# Designing a minibinder against cytochrome c553

This site on the bacterial periplasmic monoheme cytochrome c553 poses a mixed chemical problem. Leucine and methionine side chains offer nonpolar surface, glycines leave the backbone exposed, and lysines add positive charge. A binder has to cover the greasy parts while leaving the polar groups with either water or a hydrogen-bonding partner.

Target sequence: MKKILIATSLFACALFASDGAALYKKCATCHGANGEKVALGKSKVIKDMSKANFIAAMKGYKDGSYGGPMKGLMKGQVASLSDADIEALANHIIK

Starting minibinder, 92 residues: PPPESTVYKLILLALEGPVREAGSRRARRLLRRLAREAEAGNVAAARRAARRLVRRLRRRTRRFLEENFGDAGEDSDPEARAVRREMLRLLQ

The two are predicted to dock like this:
């Protein structure tokens, strides 16, 4: 039981930390089902970005160093995402 | 023009930052109601929740609009225009 509880806790953490598809659901409203859409007429097509550039952009939104028009909106979207969440999103969006 | 349900899904996303900054339990409750109703396609209920939320956070919502939608006539994107217009209407 105690080993199962620890494994369950790690399993739950792994699900959240690695679940890029679940994290992406709200992003699809603006970016399309597969990252193919120009969001609000302002974004890059995120499925076409390199993973490195995507990760750098997401971190830049969090700290305010990146973005054009509507960067405040994107900052609000990414503020709660961990580095692991951002990597999971990158892996989900960019194949 | 975008469907009304899509406009409220977009308003939900726009208000996540302002609600987080406010730190208010009531604002978070209203945001959760907006999310639930917009996802379900319940436009009237989503509009009511959004109206209550933007009015509770009136100053923060105006600042958000100025920072992200500052030039009213310059946006060519239909979704961006619809979101801006509806958020301004809800603030009245």
């Amino acid at each position: 039981m105690k080993k199962i509880l620890i494994a369950t806790s790690l399993f739950a953490c792994a699900l959240f930390a690695s679940d890029g598809a679940a994290l992406y659901k709200k992003c699809a409203t603006c970016h399309g089902a597969n990252g193919e859409k120009v969001a609000l007429g302002k974004s890059k097509v995120i499925k076409d970005m390199s993973k490195a550039n995507f990760i750098a952009a997401m971190k830049g939104y969090k700290d305010g160093s990146y973005g054009g028009p509507m960067k405040g909106l994107m900052k609000g979207q990414v503020a709660s995402l961990s580095d692991a969440d951002i990597e999971a999103l990158a892996n989900h969006i960019i194949k | 023009p975008p469907p009304e349900s899509t406009v409220y899904k977009l308003i939900l996303l726009a208000l996540e930052g302002p609600v987080r900054e406010a730190g208010s339990r009531r604002a978070r409750r209203l945001l959760r109601r907006l999310a639930r109703e917009a996802e379900a396609g319940n436009v009237a209920a989503a509009r009511r929740a959004a109206r209550r939320l933007v009015r509770r956070l009136r100053r923060r919502t105006r600042r958000f609009l100025e920072e992200n939608f500052g030039d009213a006539g310059e946006d060519s994107d239909p979704e961006a225009r619809a979101v801006r217009r509806e958020m301004l209407r809800l603030l009245q």

All structures here are computational predictions, and the outcomes come from evaluating their interfaces, not from measurement. Each mutant is made from, and compared with, the current lead, which at first is the starting design.

## Helix 5 and the target's K37

Once E79W is introduced, the design becomes a weaker binder in the prediction. E79, on binder helix 5, forms a salt bridge with target K37. Tryptophan removes the charge and adds a bulky ring, and either could be responsible, since the mutant has no reliable modelled complex to inspect.

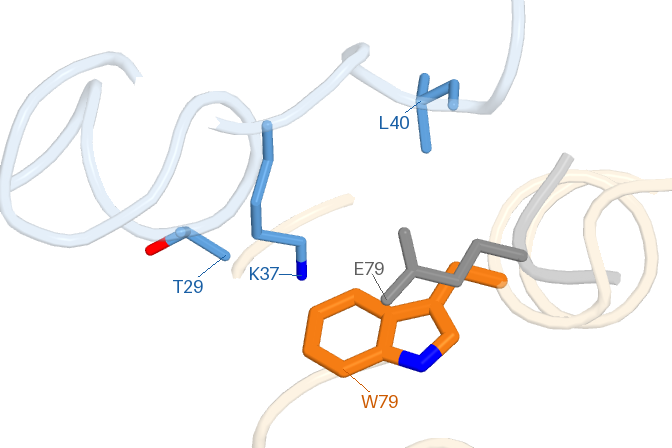
E79W near target T29, K37 and L40, with the old side chain in gray, the new one in orange and target residues in blue. Here and below, any dashes link polar atoms that lie close in one sampled model; the text goes by what most predictions agree on, which may be fewer bonds.

Against the target, the E79L variant is predicted to perform on par with the current lead. Leucine also gives up the salt bridge, but it rests against target L40, and that nonpolar contact plausibly makes up the difference. A negative charge is thus not the only option here. With no clear gain, E79 stays.

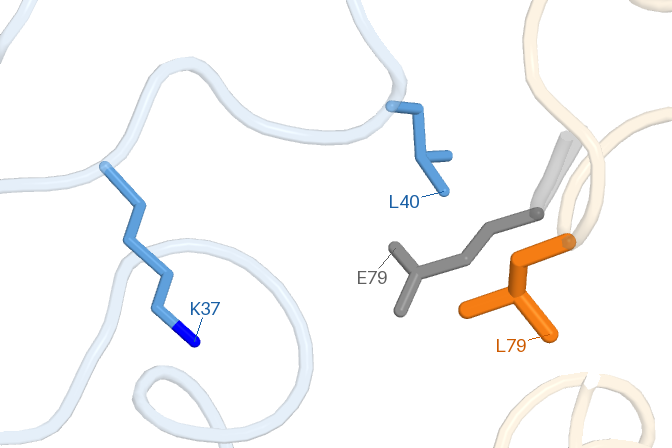
E79L beside target K37 and L40.

## Helix 1, helix 4 and the adjoining loop

The binder bearing E16R is expected to engage the target less tightly than the current lead. On helix 1, E16 pairs with target K26 and hydrogen-bonds to target Q77. Arginine would put positive charge opposite the lysine, so repulsion is a reasonable guess, though the mutant's placement is too uncertain to show it.

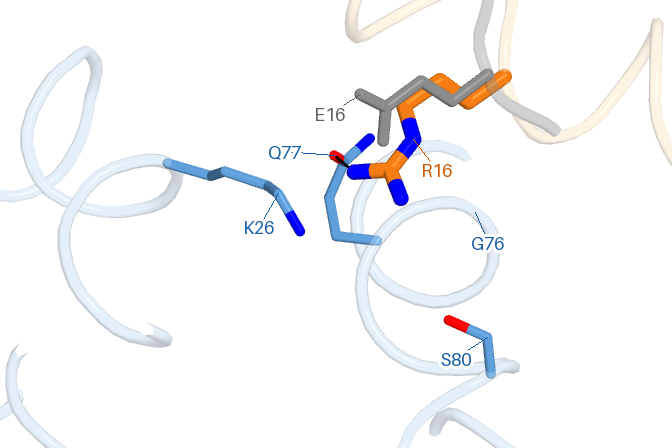
E16R with target K26, G76, Q77 and S80.

As for E16S with N68W, this mutant is predicted to bind more loosely, and its binding mode is unresolved. Serine cannot supply the salt bridge to target K26. N68, on binder helix 4, touches target M70 and G72 and hydrogen-bonds to the backbone of G72 and L73, a job that suits a compact amide better than an indole. Either replacement could account for the loss.

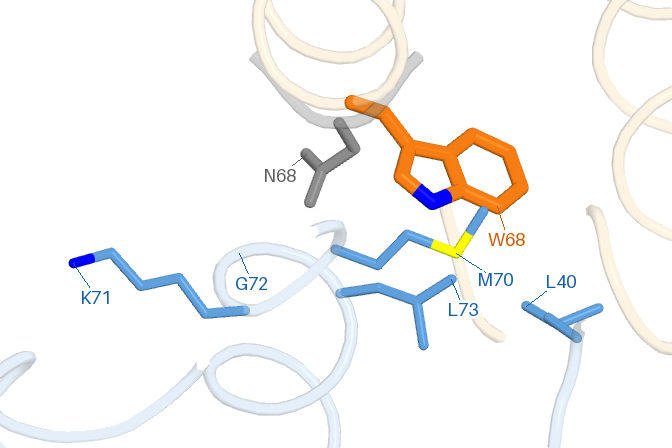
N68W, laid onto the earlier design's pose, near target M70, G72 and L73.

As long as R20N and D77L are included, the binder is expected to underperform the current lead. R20 reaches from helix 1 to hydrogen-bond with the backbone of target G76 and touch A79. D77, in the binder's loop before helix 5, lies against target L40 and G41 and hydrogen-bonds to the G41 backbone. Asparagine has less reach and leucine's side chain cannot hydrogen-bond, but their effects are not separated, and no dependable complex emerges.

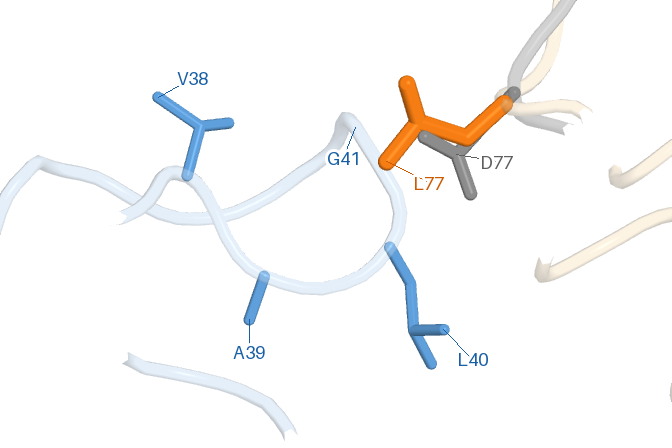
D77L, laid onto the earlier design's pose, beside target V38, A39, L40 and G41.

Once L13S and F64Y are introduced, predicted binding weakens. Binder L13, on helix 1, nestles among target K26, T29 and Q77, while F64 on helix 4 meets target L73. Both replacements add a hydroxyl at a nonpolar side chain's position, and serine also gives up bulk. The mutant cannot be placed with confidence, and the pair alone does not say which matters more.

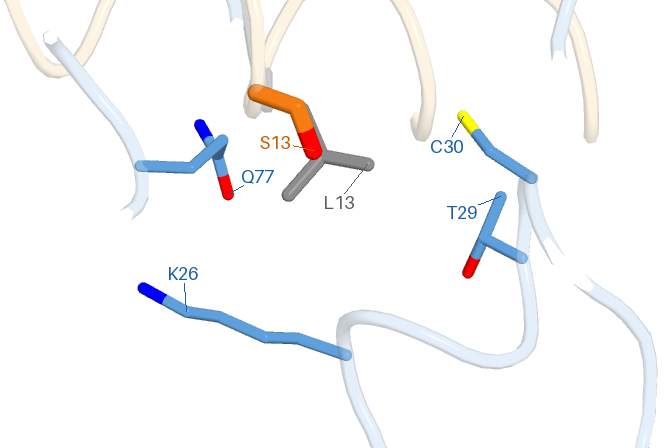
L13S, laid onto the earlier design's pose, among target K26, T29, C30 and Q77.

Against the target, the variant with E16Y and D75Q performs worse than the current lead in the modelling. Each removes an acid that faces a lysine: binder E16 pairs with target K26, and D75 in the binder's loop with target K42. Lost charge pairing is a likely cause, although the new contacts are unknown and neither replacement can be singled out.

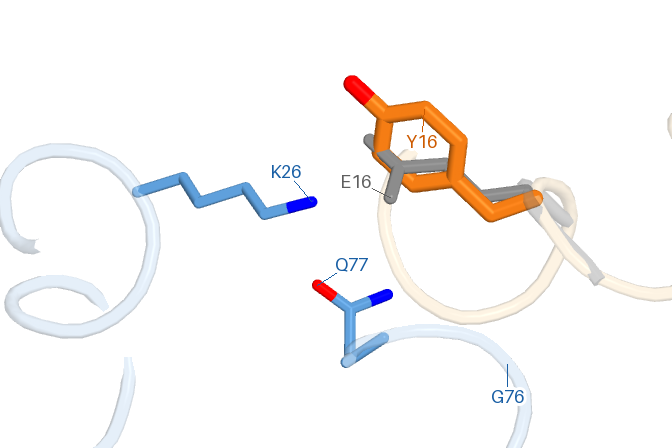
E16Y, laid onto the earlier design's pose, near target K26, G76 and Q77.

The binder bearing F64S is predicted to hold the target less tightly than the current lead, with no well-defined bound arrangement. The phenyl ring offers target L73 a broad nonpolar face, which a small, polar serine probably cannot replace.

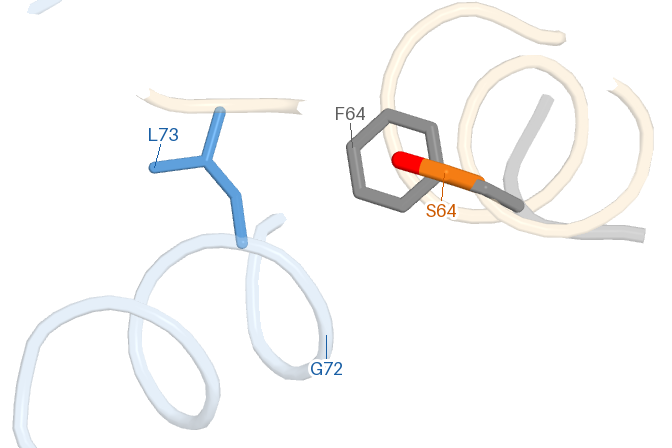
F64S opposite target G72 and L73.

With L10I and L13D together, computed binding is about the same as the current lead's. On helix 1, L10 touches only target T29, whereas I10 also reaches C30 and L40, and binder A80 now meets L40 too. D13 keeps the contact and backbone hydrogen bond with target Q77 but lets go of K26 and T29. Binder R20 and N68 also lose their packing against target A79 and G72, respectively. Gains and losses may be cancelling, and neither replacement is kept from this mutant.

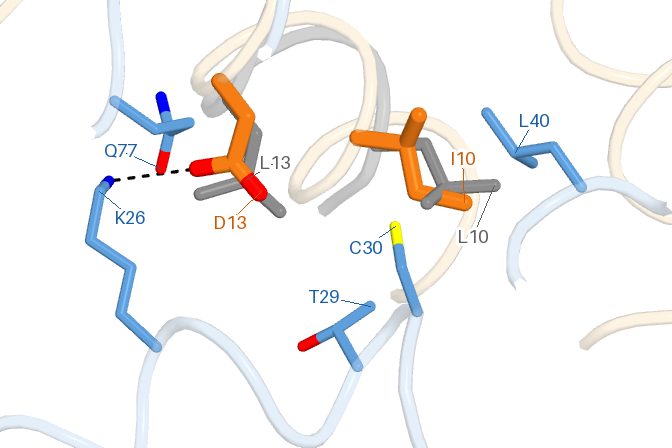
L10I and L13D with target K26, T29, C30, L40 and Q77.

As long as D77Y is present, the binder is predicted to fall behind the current lead. Aspartate fits close to target L40 and the exposed backbone of G41. Tyrosine can hydrogen-bond too, but its hydroxyl sits at the far end of a large ring and may miss that backbone. The modelled complex is too doubtful to check this.

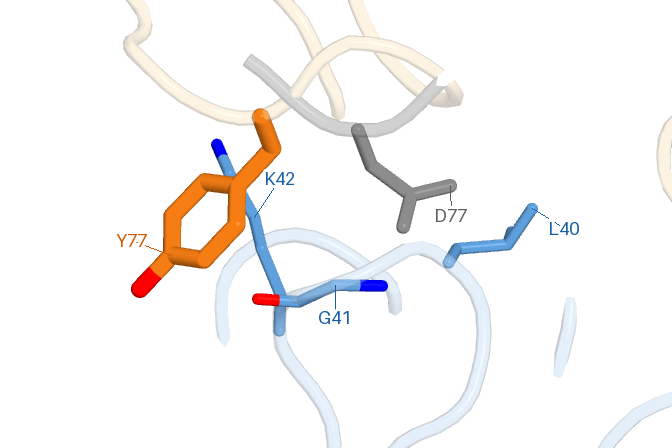
D77Y beside target L40, G41 and K42.

Once F64Y is introduced alone, the design becomes a weaker predicted binder, again without a trustworthy placement. This replacement is therefore unfavorable even without L13S. Tyrosine keeps the ring, which suggests that the added hydroxyl is poorly accommodated near target L73.

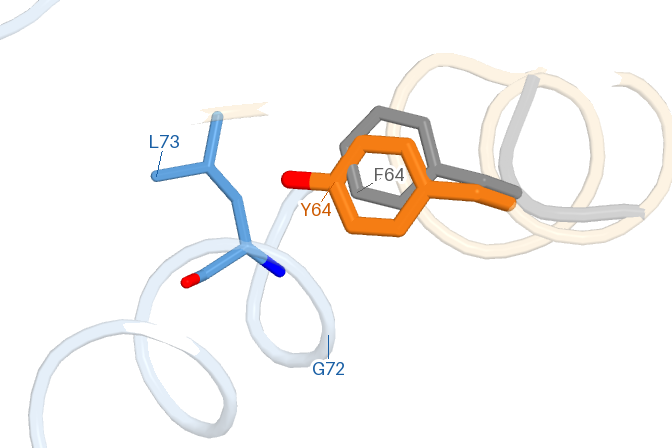
F64Y, laid onto the earlier design's pose, near target G72 and L73.

Against the target, the variant with L10V and D77Q is computed to do worse than the current lead, and how it would dock is unclear. Valine shortens the side chain facing target T29, while glutamine lengthens and neutralizes the one facing target G41. Every mutant that replaces D77 has lost ground, but valine may share the blame here.

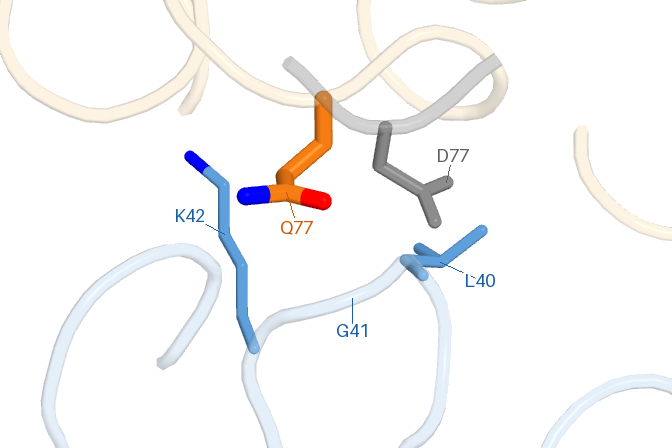
D77Q next to target L40, G41 and K42.

## The patch around target T29, C30 and L40

The binder bearing L10I alone is predicted to engage the target far more tightly than the current lead. Isoleucine retains the contact with target T29 and extends it to C30 and L40. Binder A80 also settles against L40, while R20 slips off target A79. Leucine and isoleucine are isomers, so the gain probably comes from shape, with branching nearer the backbone fitting this patch better. The comparison also suggests that L13D offset this benefit in the earlier pair. The L10I mutant becomes the current lead.

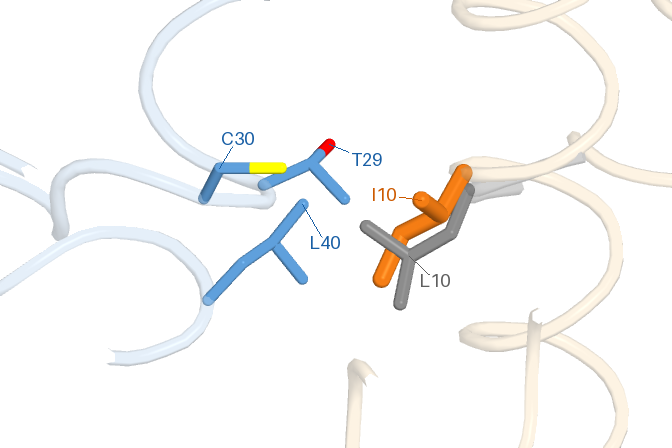
L10I against target T29, C30 and L40.

As for I10N on this binder, predicted binding is far looser, and no credible bound structure is found. Asparagine is not much smaller than isoleucine, but it presents an amide to target T29, C30 and L40. Stripping water from that group against a largely nonpolar patch is probably costly. I10 stays.

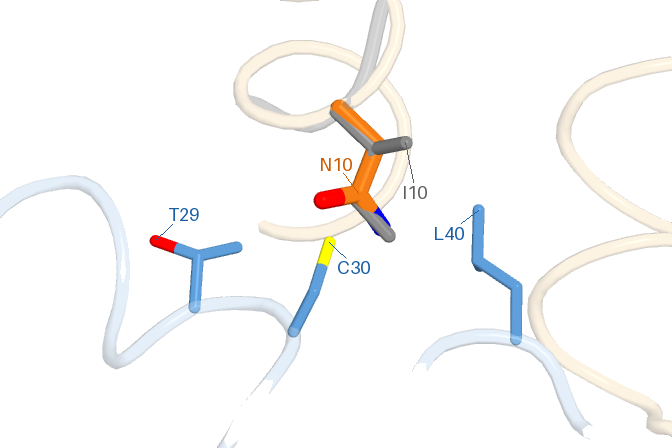
I10N, laid onto the earlier design's pose, near target T29, C30 and L40.

## Around target L73 and along helix 1

With F64Y included alongside I10, the binder is expected to underperform the current lead by a wide margin. Where F64 touches target L73, Y64 touches G72 as well. Binder F69 gains contacts with target L40 and L73, and binder N68 loses target M70. These changes do not readily explain so large a drop, but tyrosine is unfavorable in both backgrounds. Touching more residues does not guarantee a better interface.

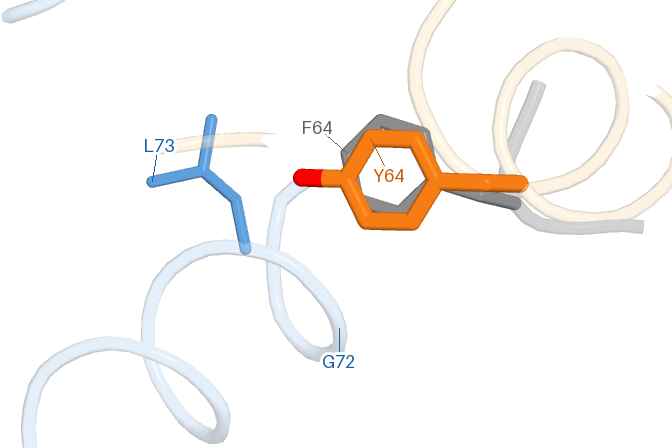
F64Y with target G72 and L73.

Once T6H is introduced, the design becomes a tighter binder in the prediction. T6, on helix 1, only grazes target T29, whereas the longer histidine lies against it and may fill a gap. The salt bridge between binder D75 and target K42, seen in the starting design, also reappears and could contribute. T6H joins L10I in the current lead.

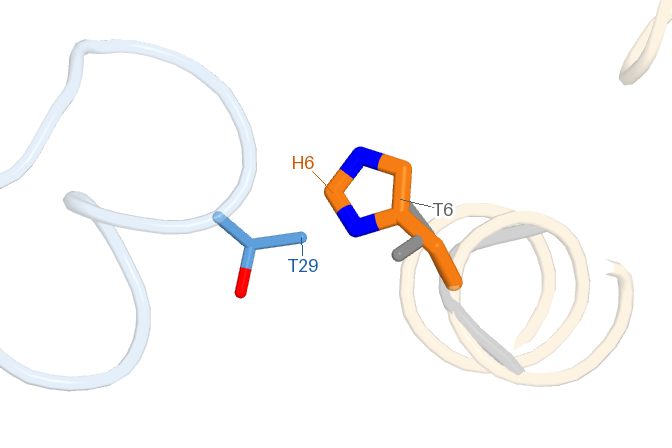
T6H beside target T29.

Against the target, the variant with L12A and A72V is predicted to perform better than the current lead. Binder position 12, on helix 1, makes no lasting target contact as either leucine or alanine. In the binder's loop, A72 has none either, and V72 only brushes target M70. The clearer changes lie elsewhere: binder A14 and F69 gain contact with target L73, while the D75 salt bridge disappears. A small shift in seating may improve nonpolar packing, but neither replacement can be credited alone. Both are carried forward.

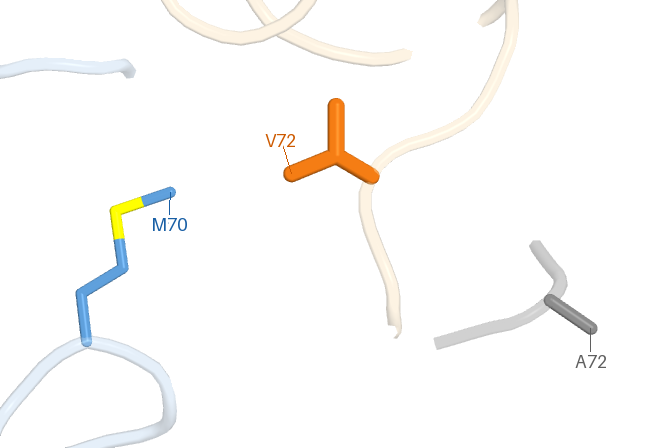
A72V near target M70, with the old binder laid onto the new pose.

The binder bearing L13E is modelled to engage the target less tightly than the current lead. Glutamate still lies against target K26 and T29, keeps the backbone hydrogen bond to Q77 and adds a hydrogen bond to T29. However, its packing against Q77 is lost, as is binder R20's against target A79, a contact that comes and goes across these models. Partly burying a carboxylate may cost more than the new bond returns, consistent with the apparent penalty for L13D. L13 stays.

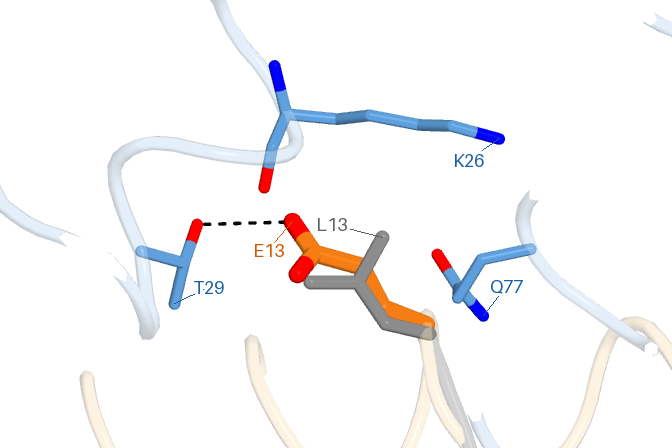
L13E among target K26, T29 and Q77.

## What this surface asks of a binder

The best design overall carries T6H, L10I, L12A and A72V. It has a confidently modelled interface and is predicted to bind far better than the starting design.

Final sequence: PPPESHVYKIIALALEGPVREAGSRRARRLLRRLAREAEAGNVAAARRAARRLVRRLRRRTRRFLEENFGDVGEDSDPEARAVRREMLRLLQ

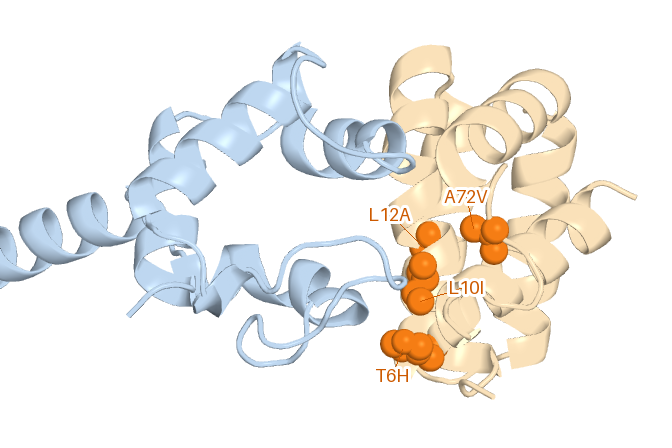
The final complex, with the target in pale blue, the binder in pale orange and the side chains that differ from the start as orange spheres.

The predictions favor well-fitted nonpolar side chains at the heart of the interface. Isoleucine at binder position 10, against target C30 and L40, gives the largest gain. Leucine at 13 suits target K26, T29 and Q77, and phenylalanine at 64 covers target L73 together with binder A14 and F69. Histidine at 6 adds contact with target T29, while alanine at 12 and valine at 72 are supported only as a pair.

Around these, the predictions favor polar groups matched to the target's lysines and exposed backbone. That means glutamate at binder position 16 opposite target K26, and a compact aspartate at 77 beside target L40 and G41. Binder R20 and N68 hydrogen-bond to the target backbone and look worth keeping, though each is replaced only alongside another residue. Position 79 accepts glutamate or leucine, and the D75 salt bridge appears dispensable.

The choices to avoid, on this computed evidence, are asparagine at 10, an acid at 13, arginine at 16, serine or tyrosine at 64, and large aromatic rings at 77 or 79.